The target was a SWIM-type domain-containing protein from the fungal family Mortierellaceae, possibly a single domain of it. Its binding site consisted mainly of helices and adjoining loops, where hydrophobic side chains lay among charged ones.

Target sequence: MSQPHLPYTPRAVDALQALLNSVAEAGEFTDDYIMVLTTLCGQFGDLENTVVMGALRLLDMSDSVEKITAERSRRYLYKVRDIEMENMFYVCRPSQRYCSCGKFLQVLSSDAIVCEHVLAAQLTGALGALKESVVSDKDFLEHS

Starting antibody Fv: VH: EVQLVESGGVLVKPGGSLKLSCAASGFLFEFYSMSWVRQTPEKRLEWVATIDQSSSLKYYTDDVKGRFTVSRDNARNNLFLQMSHLRSEDTGIYYCSRTLILGLLEFWGRGTTLTVSS VL: DIQMTQSPTSLSVSVGETVTITCRISENIRKRLAWYQQKEGKSPQLLVYAASKLKDGVPSRFSGSGSGTQYSLKINSLQSEDFGNYYCQHYYHYPFTFGGGTKVEIK

Here is the predicted structure of the unmutated complex.
């Protein structure tokens, strides 16, 4: 059984990164960026825009994305809260396209370009709105 | 061009009810949180309510909790504020605003005037 | 609730003067602060967000600064179109609150 069109994932990832760089340079997030994001996510099957919508809802939350950096090693990760569950967080490492949420397997299989949590972390970072914490390298392992 | 047009403000007696509307155009309405802000006769600004993109999360200032309900119709690009048990302290100009990054009130409508008086 | 103390309440100034308005806040809001201008008979308009970033189209004579619990809006060489009311607002967490406003009027 043939599948519908499957976009070339490395080009789509590059397009996403180029968009994030443009957001960072502009310092704002506008309809043009939303249209590009919905187009990219739609090419990977998100025709109802749930990824972009989820990321924007997270951007509207105070301190929804926290960057945690290990003091000595300077390794880092992001903790992204769940929209609905107050005590639920996801660990995100955007450079590896990783998130501890259930959509990570879809990203690995190229059935999605990005989840809403990684996208929220990337957009929050691009907009300069991150909550940042520095912890000991020992404590960093506990967040991993 | 972003446009926000409020309507529905009138003179109402204390204890009355009223629904305000905001017609939005010129932007992808469904992707933005929307807010209501009011300005008192003394020119003070007060945030009233915010609704997220999907209507799943609604936030209210304490003074209006239980009396006001914010809602939206994404198919028609409309924002609403249903008000009941109105008080004289609710008198003011009501603005709708497109919200960016939490509570940043990026664009404001023209306002609609509510007067609550005997 | 985050308390917002805006000062001065009013200023009487001439064109060409420099104006500074301050906003003192009861807790650290991590630069989640906006400034709005409202001209007589008009709705408020965003001038500054993120404490120091100018909205597109805002003249460079406006500048915002500050961090933590204290922020300022500065108008260099005030022009006749700058008279009106100015408000600070935090957007750090609900509920959002505004400063009490500053009326800038012609001397």
């Amino acid at each position: 059984m043939s599948q519908p069109h499957l976009p070339y994932t490395p080009r789509a990832v590059d397009a996403l990164q180029a968009l994030l760089n443009s957001v960072a340079e502009a310092g704002e997030f506008t309809d043009d960026y939303i249209m590009v994001l919905t187009t990219l996510c739609g090419q990977f099957g998100d025709l109802e825009n749930t990824v972009v919508m989820g990321a924007l809802r997270l951007l509207d939350m105070s301190d929804s994305v926290e960057k945690i950096t290990a003091e000595r090693s300077r390794r880092y990760l992001y903790k992204v809260r769940d929209i609905e569950m107050e005590n639920m967080f996801y660990v995100c490492r955007p450079s590896q396209r990783y998130c501890s949420c259930g959509k990570f397997l879809q990203v690995l299989s190229s059935d999605a370009i990005v989840c809403e949590h990684v996208l929220a972390a990337q957009l929050t970072g691009a907009l300069g709105a991150l909550k940042e914490s520095v912890v000991s390298d020992k404590d960093f392992l506990e967040h991993s | 061009e972003v446009q926000l047009v409020e309507s529905g403000g009138v003179l109402v007696k204390p204890g009355g009810s009223l629904k305000l509307s905001c017609a939005a155009s010129g932007f992808l309405f469904e992707f933005y949180s929307m807010s209501w802000v009011r300005q008192t006769p003394e020119k003070r600004l007060e945030w009233v309510a915010t609704i997220d993109q999907s209507s799943s999360l609604k936030y209210y200032t304490d003074d209006v909790k239980g009396r006001f309900t914010v809602s939206r119709d994404n198919a028609r690009n409309n924002l609403f504020l249903q008000m009941s048990h109105l008080r004289s302290e609710d008198t003011g100009i009501y603005y709708c605003s497109r919200t960016l990054i939490l509570g940043l009130l990026e664009f404001w409508g023209r306002g609609t005037t509510l007067t609550v008086s005997s | 609730d985050i308390q917002m103390t805006q000062s001065p309440t009013s200023l009487s100034v001439s064109v060409g003067e420099t104006v500074t308005i301050t906003c003192r806040i009861s807790e650290n809001i991590r630069k989640r602060l906006a400034w709005y201008q409202q001209k007589e008979g008009k709705s408020p308009q965003l001038l500054v967000y993120a404490a120091s970033k100018l909205k597109d189209g805002v003249p460079s004579r406006f500048s915002g600064s500050g961090s933590g619990t204290q922020y300022s809006l500065k108008i260099n060489s005030l022009q006749s179109e700058d008279f009106g009311n100015y408000y600070c607002q935090h957007y750090y967490h609900y509920p959002f609150t505004f400063g009490g406003g500053t009326k800038v009027e012609i001397k």

Residues are numbered sequentially along each chain, not by an antibody convention. All structures and binding outcomes were predicted from models of the interface, not measured.

At the start, heavy-chain Leu28 and Phe31 lay against the target's surface around Ile34, while heavy-chain CDR-H1, CDR-H2 and CDR-H3 converged on its Asp60. The light chain reached target Gly27, Ser62, Asp63 and Ala129. Each variant was made from, and compared with, the incumbent, the best design up to that point.

## Variant 1: heavy-chain Gln53→Pro

Gln53, in CDR-H2, rested against target Met53 and Arg57 and hydrogen-bonded to Asp60. With proline there, predicted affinity diminished relative to the incumbent. The ring touched target Met53 and Leu56 but could not donate a hydrogen bond, and heavy-chain Asp52 lost its salt bridge to target Arg57. These polar losses probably outweighed the new contacts.

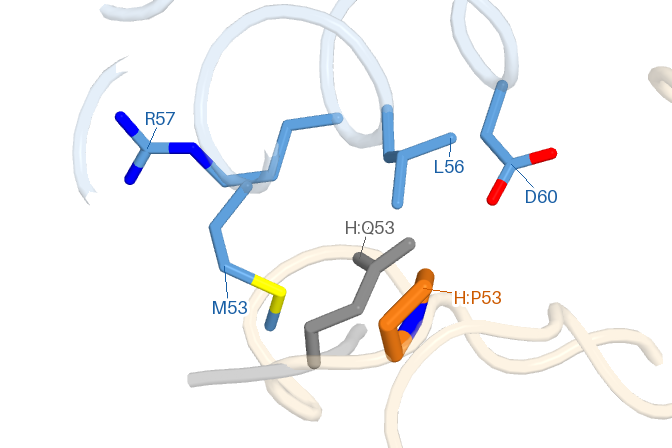
Heavy-chain Gln53→Pro, with the old side chain in gray, the new one in orange, and target Met53, Leu56, Arg57 and Asp60 in blue. Here and below, any dashes link polar atoms that lie close in one sampled model; a bond that most other predictions lack is treated as absent in the text.

## Variant 2: light-chain Arg30→Tyr

Arg30, in CDR-L1, formed a salt bridge with target Asp63. On its replacement by tyrosine, recognition of the target was predicted to deteriorate. The ring leaned against target Lys131, apparently a poor exchange for the charge pair. Heavy-chain Glu106 also came close to the similarly charged target Glu28.

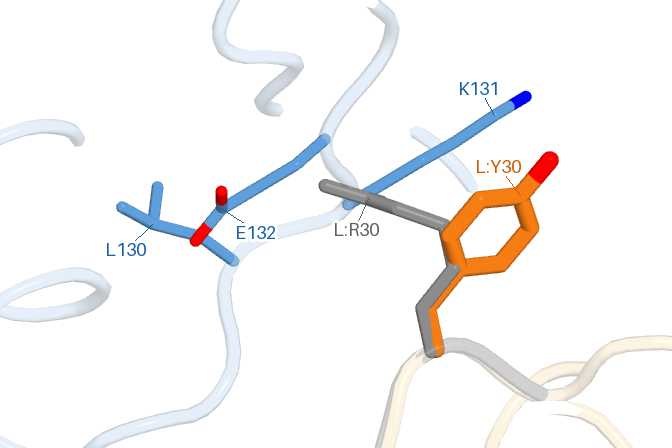
Light-chain Arg30→Tyr near target Leu130, Lys131 and Glu132, with the old binder superimposed on the new pose.

## Variant 3: heavy-chain Leu102→Asn

Leu102, in CDR-H3, lay along target Asp60, Met61 and Ser62, and its backbone hydrogen-bonded to Asp60. Under this mutation, modelled affinity moved downward. Asparagine kept only the Ser62 contact, suggesting that a small polar group could not seat the loop as leucine had.

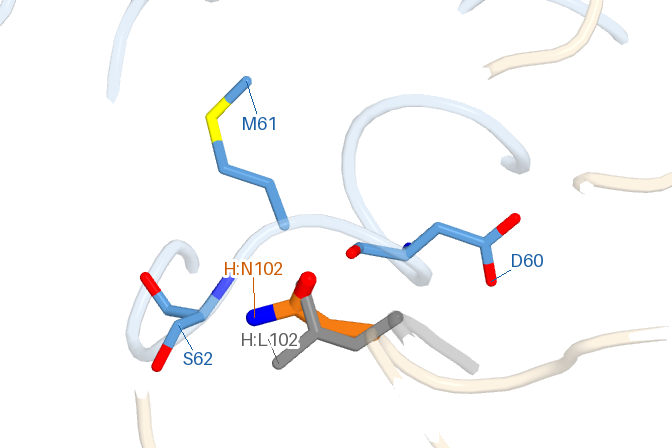
Heavy-chain Leu102→Asn beside target Asp60, Met61 and Ser62.

## Variant 4: heavy-chain Gly26→Asn

Gly26, in CDR-H1, only grazed target Asp31. Asparagine made predicted binding weaker. Its own contact was just as marginal and did not explain the result, although heavy-chain Glu106 again approached target Glu28. The loop may have depended on glycine's backbone freedom.

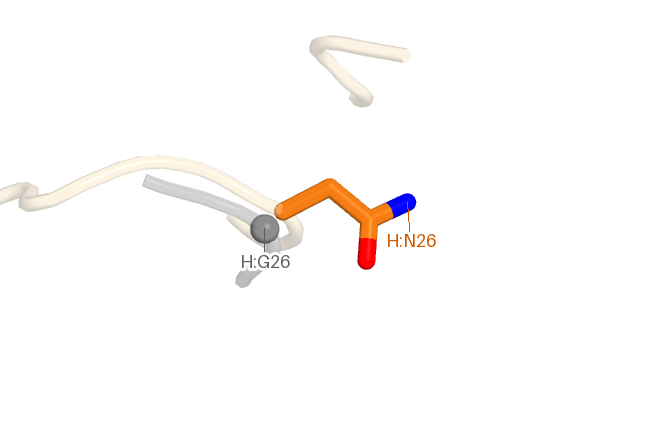
Heavy-chain Gly26→Asn, with no target residue near enough to be drawn.

## Variant 5: heavy-chain Ile101→Ser

Ile101, in CDR-H3, hydrogen-bonded to target Asp60 through its backbone. In silico, serine raised affinity for the target, and this variant became the incumbent. The same backbone bond remained, so the contacts offered no explanation. A smaller, more polar side chain may have fitted more comfortably beside the carboxylate.

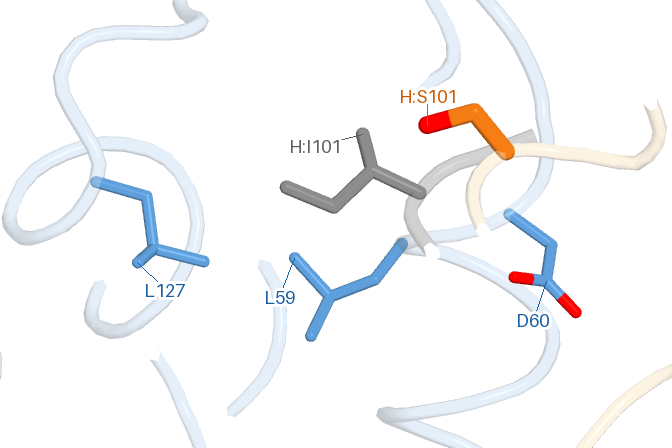
Heavy-chain Ile101→Ser with target Leu59, Asp60 and Leu127.

## Variant 6: heavy-chain Tyr32→Arg

Tyr32, in CDR-H1, hydrogen-bonded to target Asp31 and lay against both it and Ile34. There was reason to expect stronger binding with arginine, and the mutation was carried forward. Arginine formed a salt bridge with Asp31, and this charge complementarity probably more than repaid the lost ring contacts. In CDR-H3, Ser101 gave up its bond to target Asp60, while Leu102 gained one between their backbones.

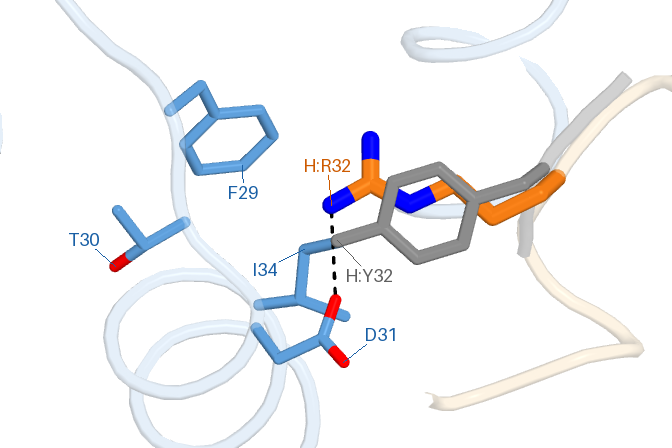
Heavy-chain Tyr32→Arg with target Phe29, Thr30, Asp31 and Ile34.

## Variant 7: heavy-chain Gly103→Leu

Gly103, in CDR-H3, had no lasting contact with the target. With leucine there, predicted affinity improved over the incumbent, which this variant replaced.

Leu103 settled against target Asp60, while heavy-chain Leu102 lost its packing and backbone-to-backbone bond there. Elsewhere in the heavy chain, Arg32 gained a hydrogen bond to the backbone of target Phe29, Ser56 gained one to target Arg57, and Leu100 met target Glu28. The benefit therefore seemed to reflect a reseating of the interface as well as the added side chain.

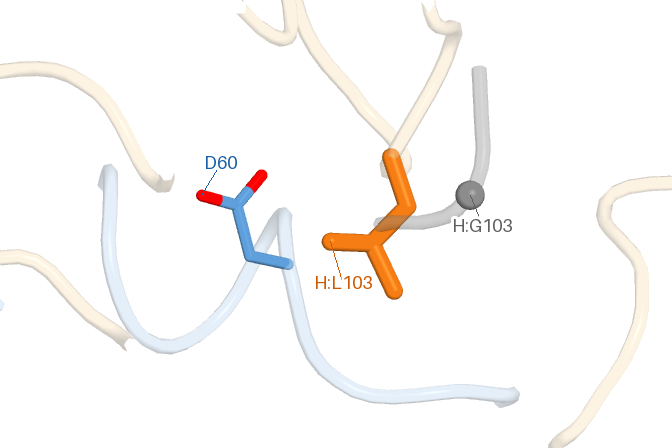
Heavy-chain Gly103→Leu beside target Asp60, with the old binder superimposed on the new pose.

## Variant 8: heavy-chain Gln53→Tyr

Gln53 still bridged the target's Met53, Arg57 and Asp60. With tyrosine substituted, recognition was predicted to deteriorate sharply. The ring maintained contact with Met53 and Arg57, but the hydrogen bond to Asp60 vanished. As with proline, that loss was a likely cause, perhaps compounded here by the bulk of the ring.

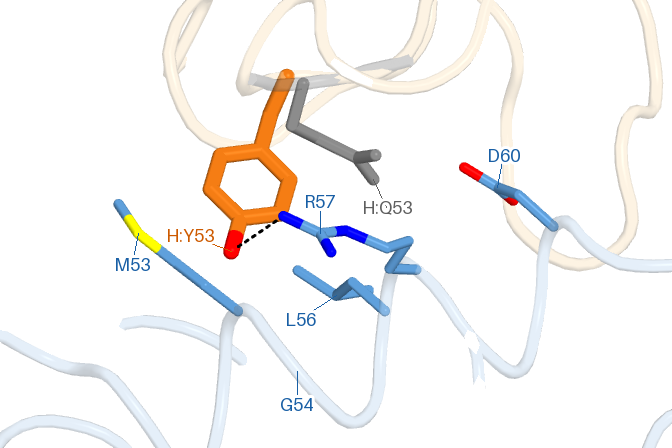
Heavy-chain Gln53→Tyr with target Met53, Gly54, Leu56, Arg57 and Asp60.

## Variant 9: light-chain Lys55→Arg

Lys55, in CDR-L2, formed a salt bridge with target Glu28 in the incumbent. Under the change to arginine, modelled affinity hardly moved, and the incumbent stayed. Arginine made no steady contact, and Glu28 also lost its interactions with light-chain Tyr49 and heavy-chain Leu100. Contacts with this target loop residue apparently contributed little.

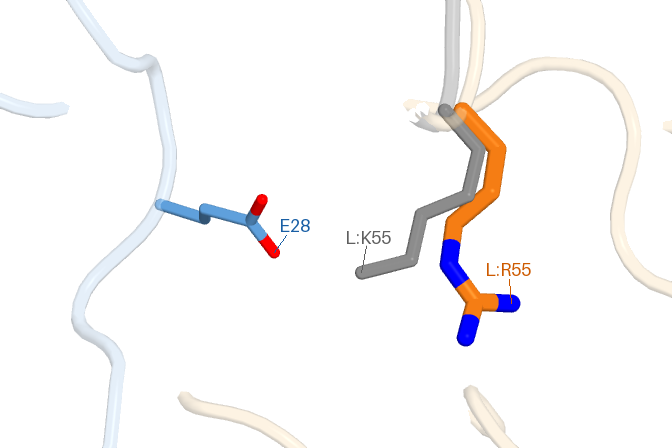
Light-chain Lys55→Arg near target Glu28.

## Variant 10: heavy-chain Arg98→Ile

Arg98, at the base of CDR-H3, merely brushed target Asp31. Isoleucine made predicted binding essentially no different and was not retained. It had no stable target contact, and nearby interactions were reshuffled, with heavy-chain Ser101 meeting target Leu59 and heavy-chain Leu100 leaving target Glu28. The arginine was probably too peripheral for its charge to matter much.

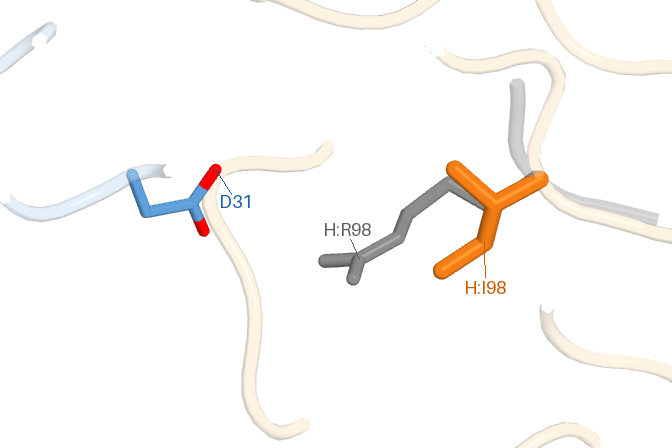
Heavy-chain Arg98→Ile near target Asp31.

## Variant 11: heavy-chain Leu102→Gly

By this stage Leu102 nestled among target Leu59, Leu127 and Ala129, with a backbone hydrogen bond to Asp60. In silico, glycine lowered affinity for the target. It scarcely reached Leu59 and Asp60, and light-chain Tyr49 and Lys55 lost their bonds to target Glu28. Together with the asparagine variant, this suggested a need for hydrophobic bulk at position 102.

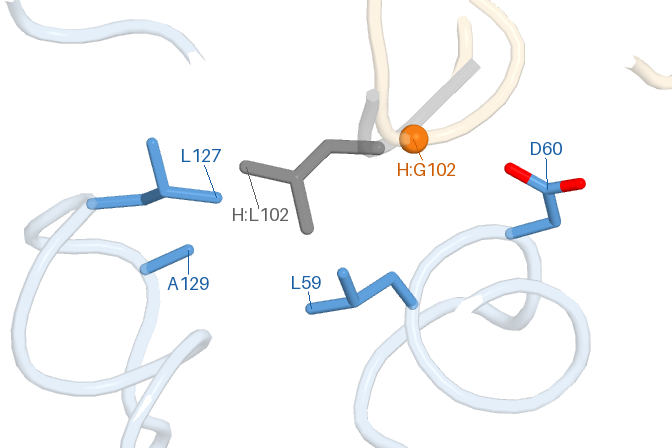
Heavy-chain Leu102→Gly with target Leu59, Asp60, Leu127 and Ala129.

## Variant 12: light-chain Asp56→Lys

Asp56, in CDR-L2, sat near target Glu28, placing like charges together. There was reason to expect that lysine made binding neither stronger nor weaker, so the incumbent stood. Reversing the charge removed the unfavorable pairing but created no salt bridge, and light-chain Tyr49 lost its hydrogen bond to Glu28. The repulsion may have been mild, or its relief offset by that loss.

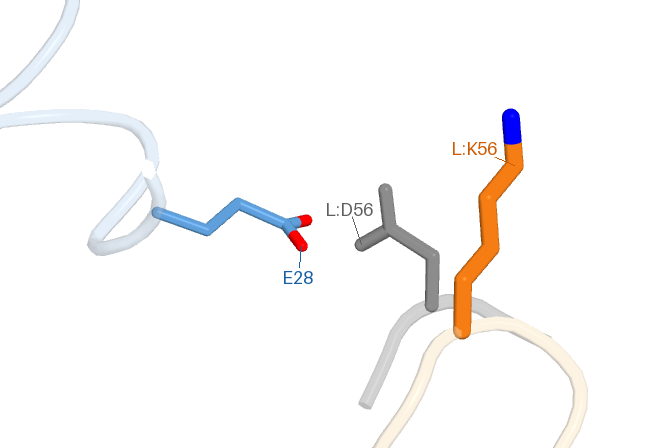
Light-chain Asp56→Lys near target Glu28.

## Variant 13: heavy-chain Ser56→Thr

Ser56, in CDR-H2, hydrogen-bonded to target Arg57. With threonine, predicted affinity remained at about the incumbent's level, and serine was kept. Threonine only skimmed target Arg57 and Glu84, which implied that the hydrogen bond had been of little value.

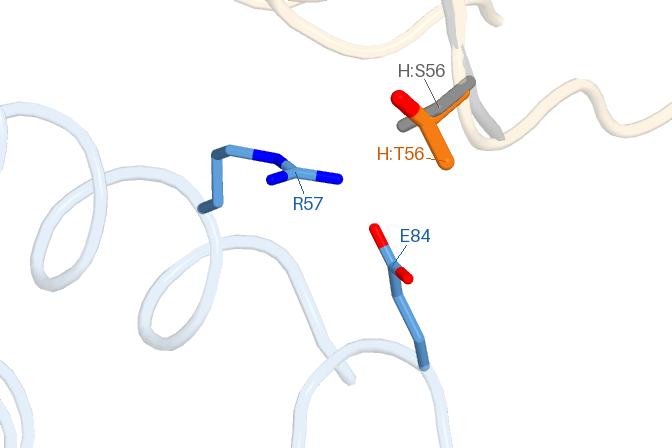
Heavy-chain Ser56→Thr with target Arg57 and Glu84.

## Variant 14: heavy-chain Leu102→Phe

Leu102 occupied the target patch formed by Leu59, Leu127 and Ala129. With phenylalanine, recognition was predicted to continue largely unaltered, and the mutation was not adopted. The new residue covered the same patch, extended to target Thr124, and made its backbone hydrogen bond to Leu59 instead of Asp60. Unlike asparagine or glycine, it supplied a large nonpolar surface, which appeared to matter more than exact shape.

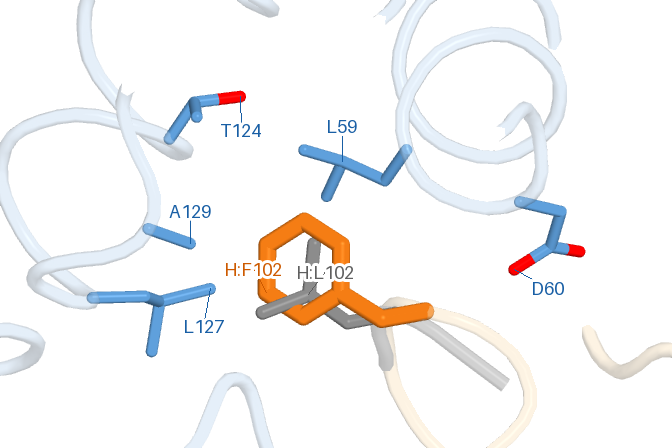
Heavy-chain Leu102→Phe with target Leu59, Asp60, Thr124, Leu127 and Ala129.

## Variant 15: heavy-chain Gln53→Thr

Gln53 lay across target Met53 and Arg57 with its hydrogen bond to Asp60 intact. Under the change to threonine, modelled affinity moved downward. Only a faint contact with Arg57 remained. Threonine was polar but presumably too short, and like proline and tyrosine it failed to bond to Asp60.

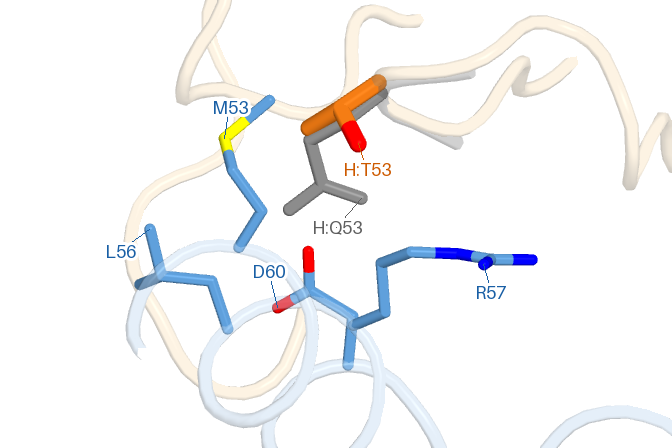
Heavy-chain Gln53→Thr with target Met53, Leu56, Arg57 and Asp60.

## Variant 16: heavy-chain Arg98→His

Arg98 remained at the fringe of the interface, just within reach of target Asp31. Histidine made no appreciable difference to predicted binding, leaving the incumbent in place. Like isoleucine, it found no steady partner on the target, consistent with a minor role for this position.

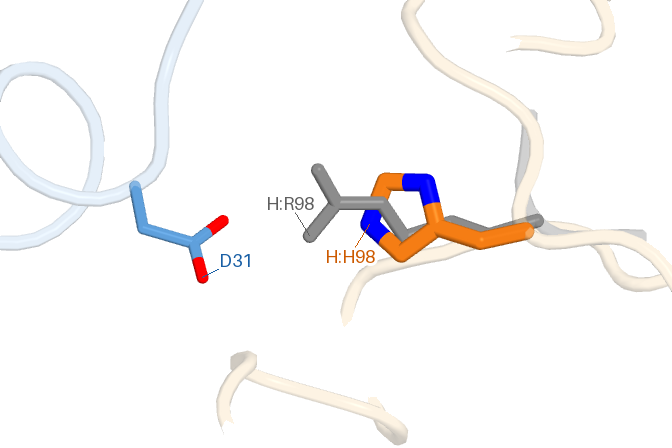
Heavy-chain Arg98→His near target Asp31.

## Variant 17: heavy-chain Ser101→Thr

Ser101 made only glancing contact with target Phe29, Asp60 and Leu127. In silico, threonine left affinity about the same and was not carried forward. It fitted against Phe29 and Leu59 without evident benefit. Either small hydroxyl-bearing residue seemed to suit the position.

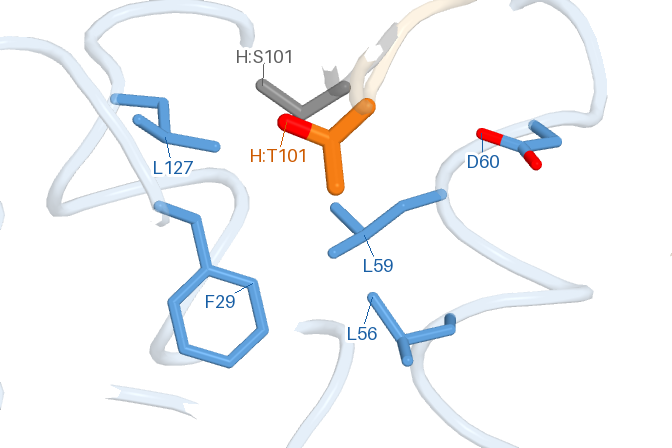
Heavy-chain Ser101→Thr with target Phe29, Leu56, Leu59, Asp60 and Leu127.

## The resulting design

The best design was variant 7, which combined heavy-chain Tyr32→Arg/Ile101→Ser/Gly103→Leu with an unchanged light chain. Its predicted binding was far better than that of the starting antibody, and its interface was modelled with confidence.

Final sequence: VH: EVQLVESGGVLVKPGGSLKLSCAASGFLFEFRSMSWVRQTPEKRLEWVATIDQSSSLKYYTDDVKGRFTVSRDNARNNLFLQMSHLRSEDTGIYYCSRTLSLLLLEFWGRGTTLTVSS VL: DIQMTQSPTSLSVSVGETVTITCRISENIRKRLAWYQQKEGKSPQLLVYAASKLKDGVPSRFSGSGSGTQYSLKINSLQSEDFGNYYCQHYYHYPFTFGGGTKVEIK

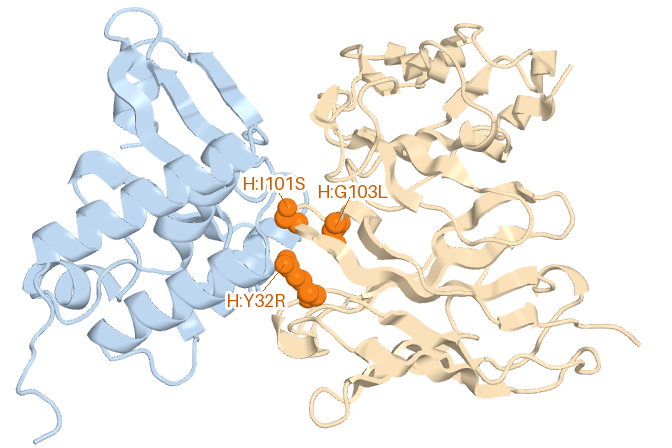
The whole final complex, with the target in pale blue, the binder in pale orange, and side chains that differ from the start as orange spheres.

## What the target asked of a binder

The predictions favored a heavy chain organized around target Asp60. Heavy-chain Gln53 had the reach to hydrogen-bond to it while lying against target Met53 and Arg57, and Ser33 supplied another hydrogen bond. In CDR-H3, the preferred arrangement was a small polar residue at 101, leucine or phenylalanine at 102 to cover target Leu59, Leu127 and Ala129, and leucine rather than glycine at 103.

Arginine was favored at heavy-chain position 32, opposite target Asp31. It was also preferred to tyrosine at light-chain position 30, although in the final model that arginine engaged target Leu130 and Lys131 instead of Asp63. Heavy-chain Leu28 and Phe31 covered the hydrophobic surface around target Ile34, and heavy-chain Asp52 paired with target Arg57, but these positions were never varied.

The predictions argued against replacing heavy-chain Gln53, especially with tyrosine, against a small or polar residue at heavy-chain 102, and against asparagine in place of heavy-chain Gly26. Mutations at heavy-chain 56 and 98, and at light-chain 55 and 56 facing target Glu28, were tolerated but offered no predicted gain.